User: A threonine on one of the target's helices sits amid the site that this nanobody covers. The target is a tetratricopeptide repeat protein from Streptomyces.

Target sequence: MIHAKLGDLTAAEEHLHLALDIHGLDRKRTRAIVLADLGHVQLKRGNSETALATWREFLDCADGVQSVRINDGLTNIAARVTSMPDSRAAAELGERIAARA

Starting nanobody: QVQLVESGGGLVQAGGSLRLSCAASGSTSSIDAMGWYRQAPGKQRDFLAVIFSNGLIVYADSVKGRFTISRDNAKNTAYLQMNSLKVEDTAVYYCAANNFRGGGRRYWGQGTQVTVSS

Folding the sequences together gives this model.
């Protein structure tokens, strides 16, 4: 897990982008875990639209994948989406989360 | 189009328990998630717990293990069981409901006061 508590959100975001460059589509589980963390860092930096786009990609990567780390990422995203200001992007994520089996 | 009414608040001694209820009425088939928040005087409204229609439950770290959210779909009612209450849990507790399919509209109750005395 990449630690957003390092106190330097810029460095954390740079590290997460590097991890995405390393982990391709054939590593869906690992990529999804990185995307979940990246979205949280982006949100903490005030980039809520970017975070929502990143989490849409998380859901795409997580489709059909079962793991504790994916479920942890999903639960953290779910909490943020239910508490964010109303928007179409947040609503689309919430709907996908509610529909996930 | 969705109305939420909280109940169950009150005065309780530290270490005690309370159960909050949130009854939803109106267009309740559109509710995808129900959650609980609280706001102490002079502080921001804090997320506590949410339950999704698919059964997914999320808790804030500050209340995990002490608070339990549940939902009775037949009654369109969410509950928050609060155990081992502390003075710092004193706040107005708000129920919220999310309708993601209708553009992400979130509905709020009027709140119920919980006061924990030492």

How does the nanobody meet that threonine?

Reply: It is the target's T82, numbering each chain sequentially rather than by an antibody scheme. Binder residues Y37, N98 and R106 hydrogen-bond to its backbone, while V50, F52 and F100 lie against it. All structures and effects here are computed predictions, not measurements.

User: In the binder's CDR2, F52 rests on target residues A78, T82, I97 and A98. What does F52Y do?

Reply: It is predicted to improve binding. Tyrosine keeps those contacts and adds a hydrogen bond to the target's A78 backbone, so the hydroxyl probably anchors a ring that already fits. This mutant becomes the parent sequence.

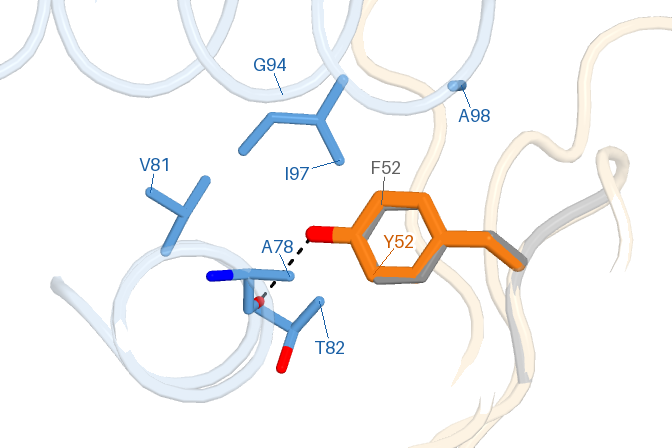
F52Y beside target residues A78, T82, I97 and A98, with the old side chain gray, the new one orange and the target's residues blue. Throughout, dashed lines are the polar contacts of just the one model drawn; the text follows the consensus of the predictions, so the two can differ.

User: What about M34R, Y52F and I57K together? M34 has no steady target contact, Y52 bonds to the target's A78, and I57 grazes its T75.

Reply: Predicted affinity falls, so the parent sequence stays. Neither R34 nor K57 holds a target contact. F52 packs as before but lacks the A78 bond, and the binder's N98 loses its bond to T82. Removing the hydroxyl is a plausible cause, though this mutant doesn't isolate it.

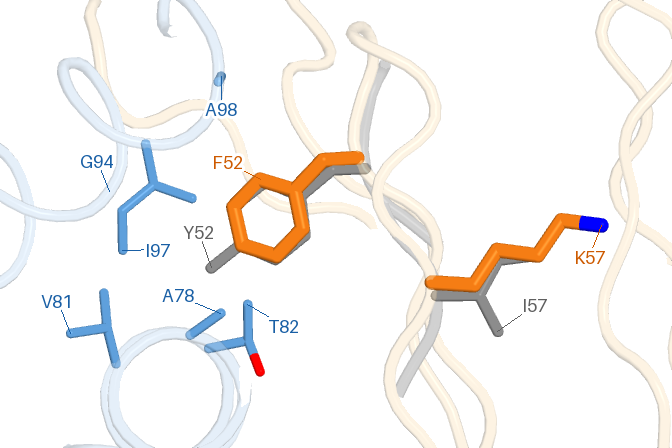
Y52F and I57K, with target residues A78, T82, I97 and A98.

User: Suppose Y52L comes with N98I and R105N in CDR3. Y52 sits on the target's A78, T82, I97 and A98, N98 bonds to T82, and R105 brushes D86.

Reply: The calculation strongly disfavors this mutant and gives no reliable placement for it. Leucine lacks tyrosine's ring and hydroxyl, and isoleucine lacks asparagine's hydrogen-bonding amide. Either loss could matter, but the substitutions can't be separated.

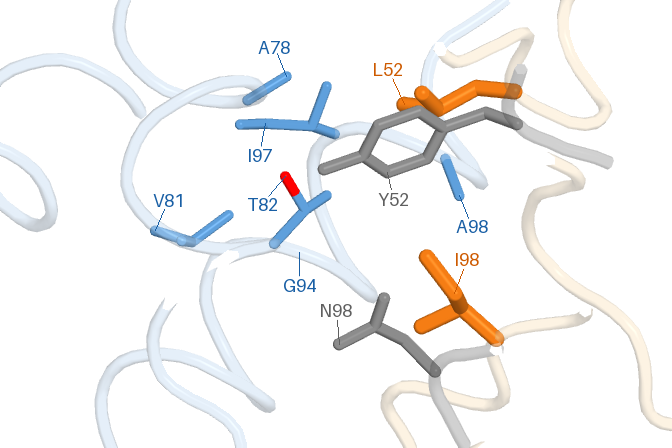
Y52L and N98I, with target residues A78, V81 and T82.

User: And D32F, V58M and R106Y? D32 in CDR1 touches the target's A98, V58 lies on T75 and A79, and R106 bonds to the backbone of T82, S83 and M84.

Reply: The modelled interaction gets much weaker, and the binder's position becomes uncertain. Larger side chains at 32 and 58 might crowd the interface, and tyrosine might not replace arginine's bonds. No single substitution can be blamed.

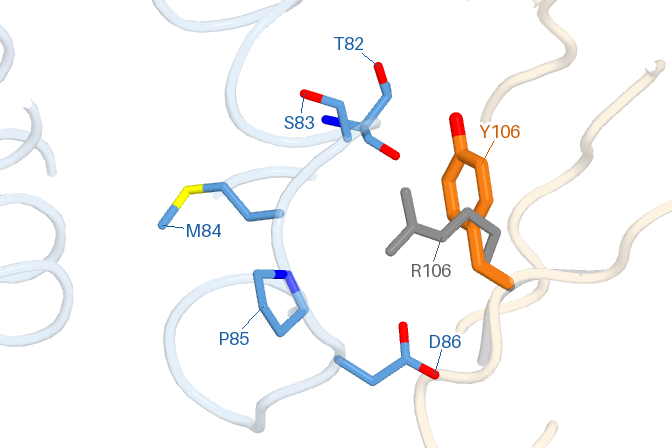
R106Y on superposed models, with target residues T82 through D86.

User: What does M34R do alone, given that M34 has no steady hold on the target?

Reply: Predicted affinity is about the same, and the substitution isn't kept. R34 also makes no lasting contact, although the binder's Y37 gains a hydrogen bond to the target's T82. This suggests that M34R was not, by itself, the trouble when combined with Y52F and I57K.

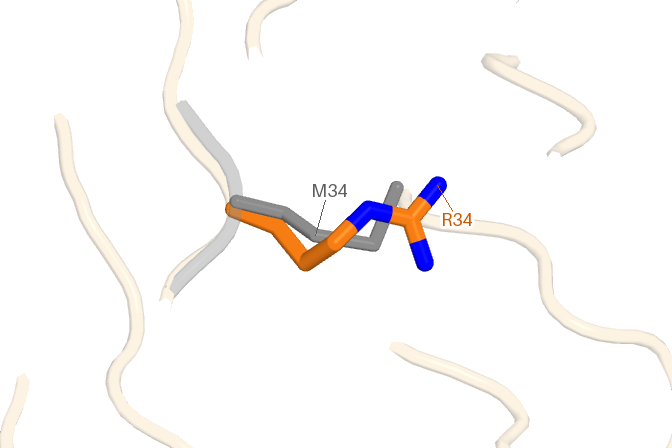
M34R, with no target residue near enough to draw.

User: Consider N54M, L56I and F100V. N54 bonds to the target's backbone at I97, A98 and R100. L56 skims T75, A78 and I97, and F100 lies against V81, A91, G94 and E95.

Reply: Together they are predicted to impair binding severely, with no trustworthy arrangement of the complex. Methionine can't reproduce the amide's bonds, and valine covers far less surface than phenylalanine. Both are plausible causes, and a role for L56I can't be excluded.

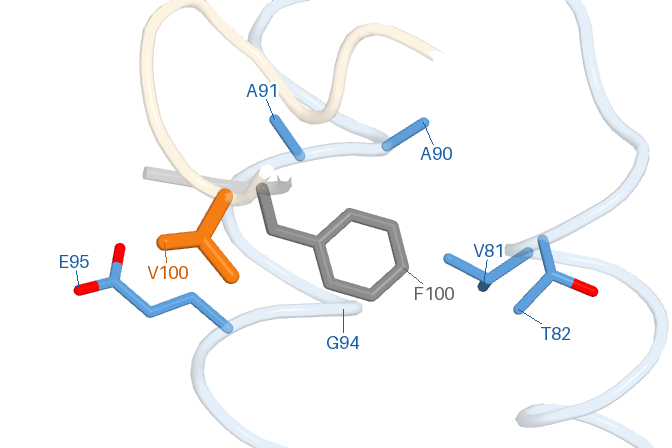
F100V on superposed models, with target residues V81, A91, G94 and E95.

User: How does F100L fare, putting leucine where the ring meets the target's V81, A91, G94 and E95?

Reply: Predicted affinity falls sharply. The binder adopts a different pose, with L100 against the target's E14, H15 and L18 and its backbone bonded to H15. Hydrophobicity alone seems insufficient at the original patch. Small residues such as A91 and G94 leave room that a broad, flat ring probably fills better.

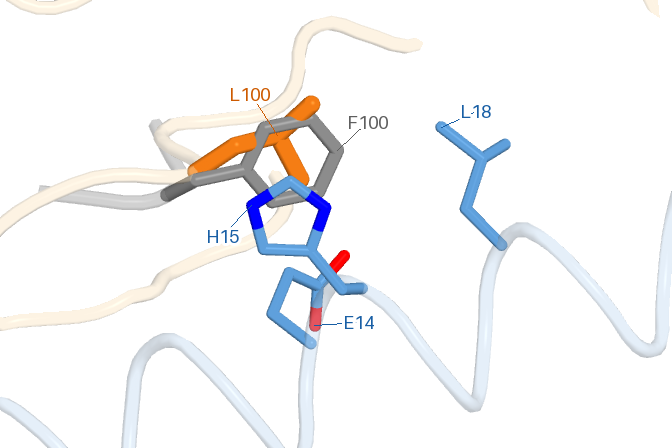
F100L on superposed models, with target residues E14, H15 and L18.

User: What happens with D32E, V58Q and R105N? The old residues touch the target at A98, at T75 and A79, and lightly at D86, respectively.

Reply: This mutant is heavily disfavored by the calculation. The binder again docks differently: Q58 meets the target's I22, while E32 and N105 have no steady partners. A longer, polar glutamine may suit the T75 and A79 surface poorly, but the other substitutions could also be responsible.

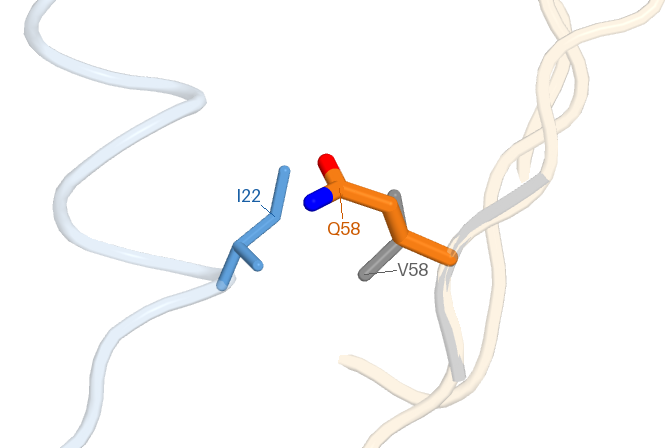
V58Q on superposed models, with target residue I22.

User: G104 in CDR3 only just reaches the target's D86 and A91. What does G104A bring?

Reply: The modelled interaction gets weaker. A104 makes only glancing contact with the target's P85, D86, S87 and A91. The binder's F100 gains contact with T82, and R106 with P85. However, Y37 loses its bond to the T82 backbone, V50 leaves T82, and R106 loses its bond to S83. The cost may come from this rearrangement around the loop rather than from alanine's own contacts.

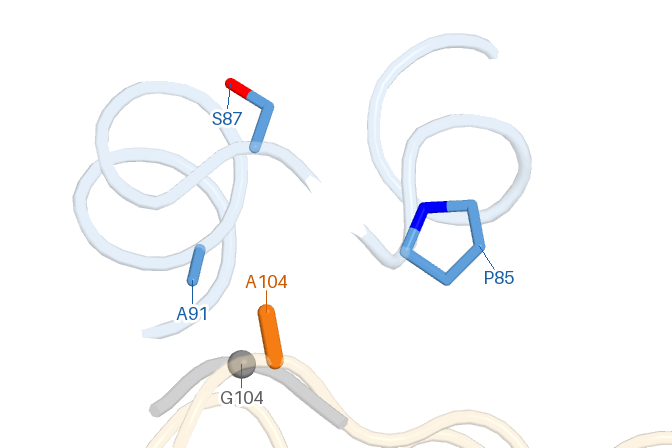
G104A, with target residues P85, S87 and A91.

User: What about V58A, at the valine lying on the target's T75 and A79?

Reply: Predicted affinity rises, and this mutant becomes the parent sequence. A58 touches T75 but no longer A79. The binder's V50 now reaches A79, and L56 settles against L74 and A78. A smaller side chain probably lets its neighbours sit closer to that helix.

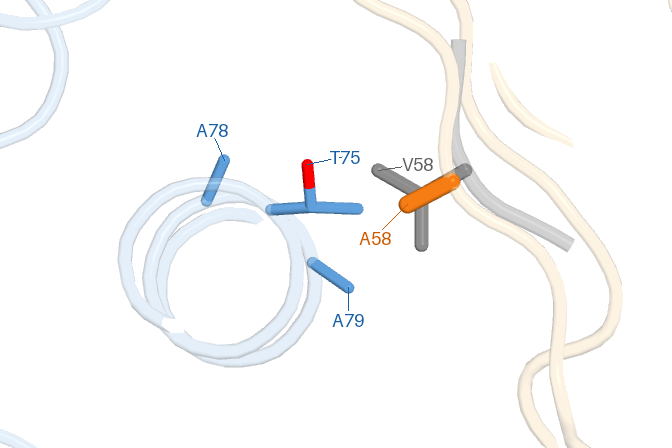
V58A, with target residues T75, A78 and A79.

User: On that parent, what does F100V do alone? The ring still rests on the target's V81, A91, G94 and E95.

Reply: It is predicted to impair binding greatly, and no dependable pose emerges. Valine is probably too short to span the patch. This substitution could have been enough to explain the result of its earlier combination with N54M and L56I.

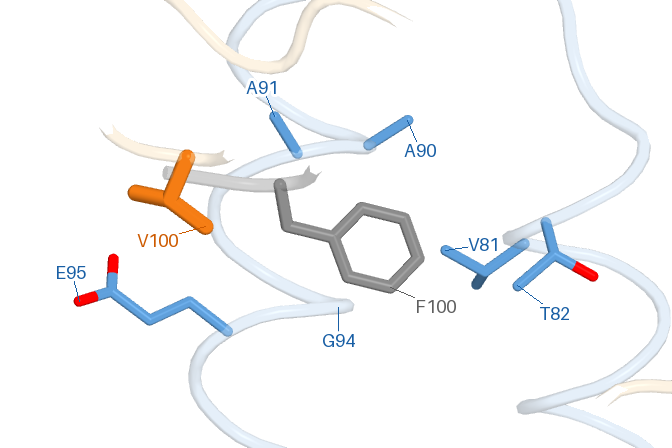
F100V, with target residues V81, A91, G94 and E95.

User: And N54F, at the asparagine bonded to the target's I97, A98 and R100 backbone?

Reply: The modelled interaction becomes far weaker, with no convincing placement. The target's helix ends here, where backbone carbonyls typically lack partners within the helix. An amide can donate hydrogen bonds to them, whereas a phenyl ring cannot and also needs more room.

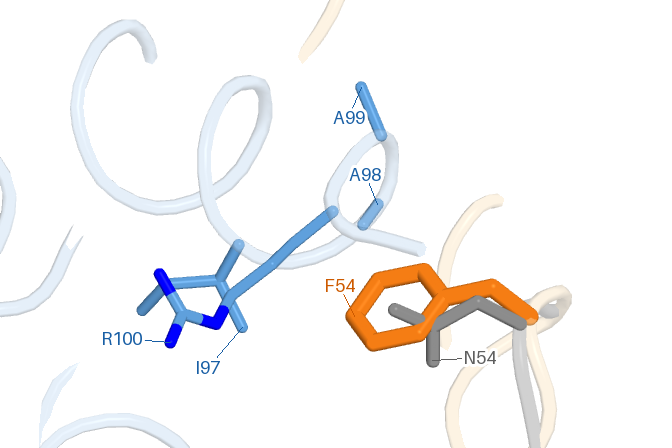
N54F on superposed models, with target residues I97 through R100.

User: What of F100I, at the ring covering the target's V81, A91, G94 and E95?

Reply: The calculation disfavors it by a wide margin and leaves the pose unresolved. Leucine, valine and isoleucine all give large predicted losses here, which points to a need for the ring's size and flat shape.

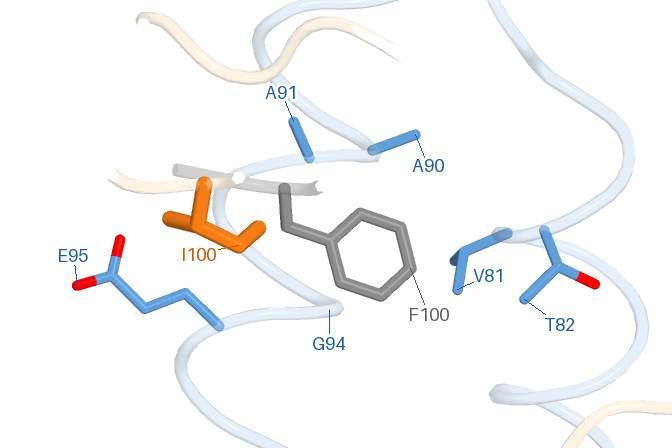
F100I, with target residues V81, A91, G94 and E95.

User: S30 in CDR1 has no steady contact with the target. Does S30G matter?

Reply: The calculation is essentially indifferent, and the parent sequence keeps its serine. G30 makes no steady contact either, so the position probably contributes little to the interface.

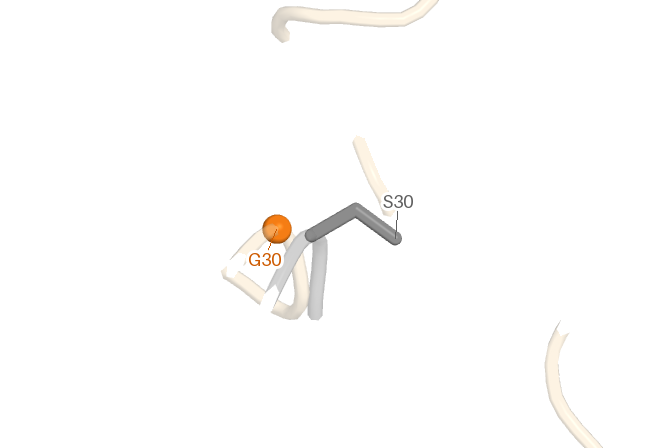
S30G, with no target residue within drawing range.

User: How about N54D, again at the residue that bonds to the target's I97, A98 and R100 backbone?

Reply: Predicted affinity drops steeply, and the complex can't be placed with confidence. Aspartate is nearly the same shape as asparagine, but it lacks the donor group and brings negative charge toward carbonyl oxygens. Together with N54F, this suggests that hydrogen-bond donation is what counts.

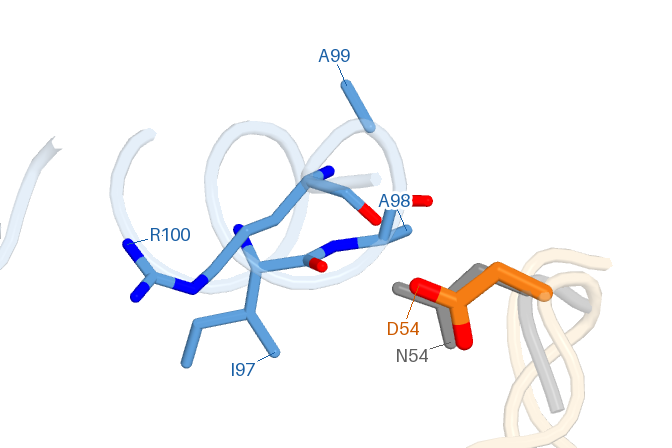
N54D on superposed models, with target residues I97 through R100.

User: What about M34R, G104I and R106M together? M34 has no steady contact, and G104 grazes the target's D86 and A91. R106 now bonds to the T82 and M84 backbone and lies against S83.

Reply: The combination is predicted to improve binding and is kept. M106 gives up arginine's bonds and rests on the target's P85, while R34 and I104 have no steady contacts. The binder's Y37 gains hydrogen bonds to T82 and S83 in place of packing on S83. L56 gains T75 but loses A78, and V50 leaves A79.

Methionine against proline is a reasonable nonpolar pairing, but no substitution can take sole credit. M34R alone was neutral on an earlier parent, and the contacts don't explain why isoleucine is accepted at 104 here when alanine alone was disfavored.

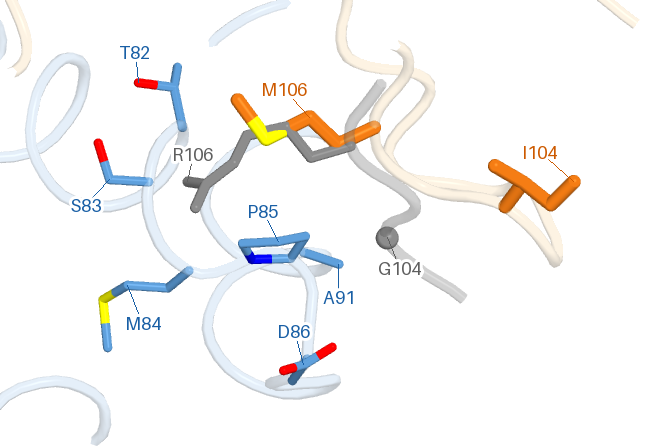
R106M and G104I, with target residues T82 through D86 and A91.

User: Which design is best overall?

Reply: That last mutant, which carries M34R, F52Y, V58A, G104I and R106M. Its predicted binding is far stronger than the starting nanobody's, and its interface is modelled with confidence.

Final sequence: QVQLVESGGGLVQAGGSLRLSCAASGSTSSIDARGWYRQAPGKQRDFLAVIYSNGLIAYADSVKGRFTISRDNAKNTAYLQMNSLKVEDTAVYYCAANNFRGGIRMYWGQGTQVTVSS

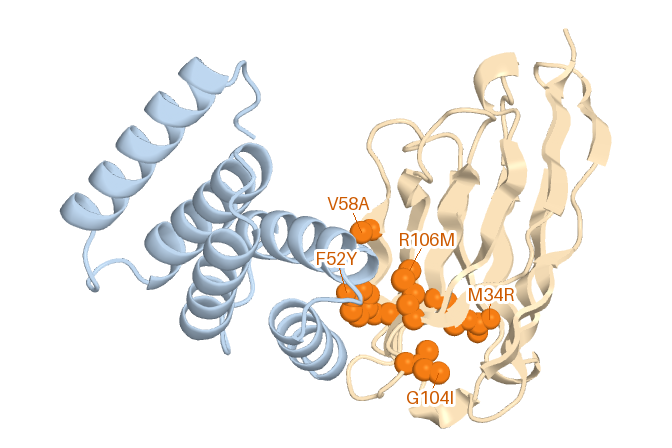
The whole final complex, with the target pale blue, the binder pale orange and the side chains that differ from the start as orange spheres.

User: So what does this target want from a binder?

Reply: The predictions favor aromatic rings on its helices and hydrogen bonds to its exposed backbone. At binder position 52, tyrosine covers the target's A78, T82, I97 and A98 and bonds to A78. At 100, phenylalanine spans T82, A91, G94 and E95. At 54, asparagine engages the helix end at I97, A98 and R100. At 58, a small alanine is preferred to valine against T75.

The binder's Y37 and N98 supply hydrogen bonds around the target's T82, while R105 and M106 meet P85, though none of these is tested alone.

The calculation argues against branched aliphatic residues at 100 and against phenylalanine or aspartate at 54. Longer side chains at 58 and leucine at 52 also look unpromising, but that evidence comes only from combined substitutions.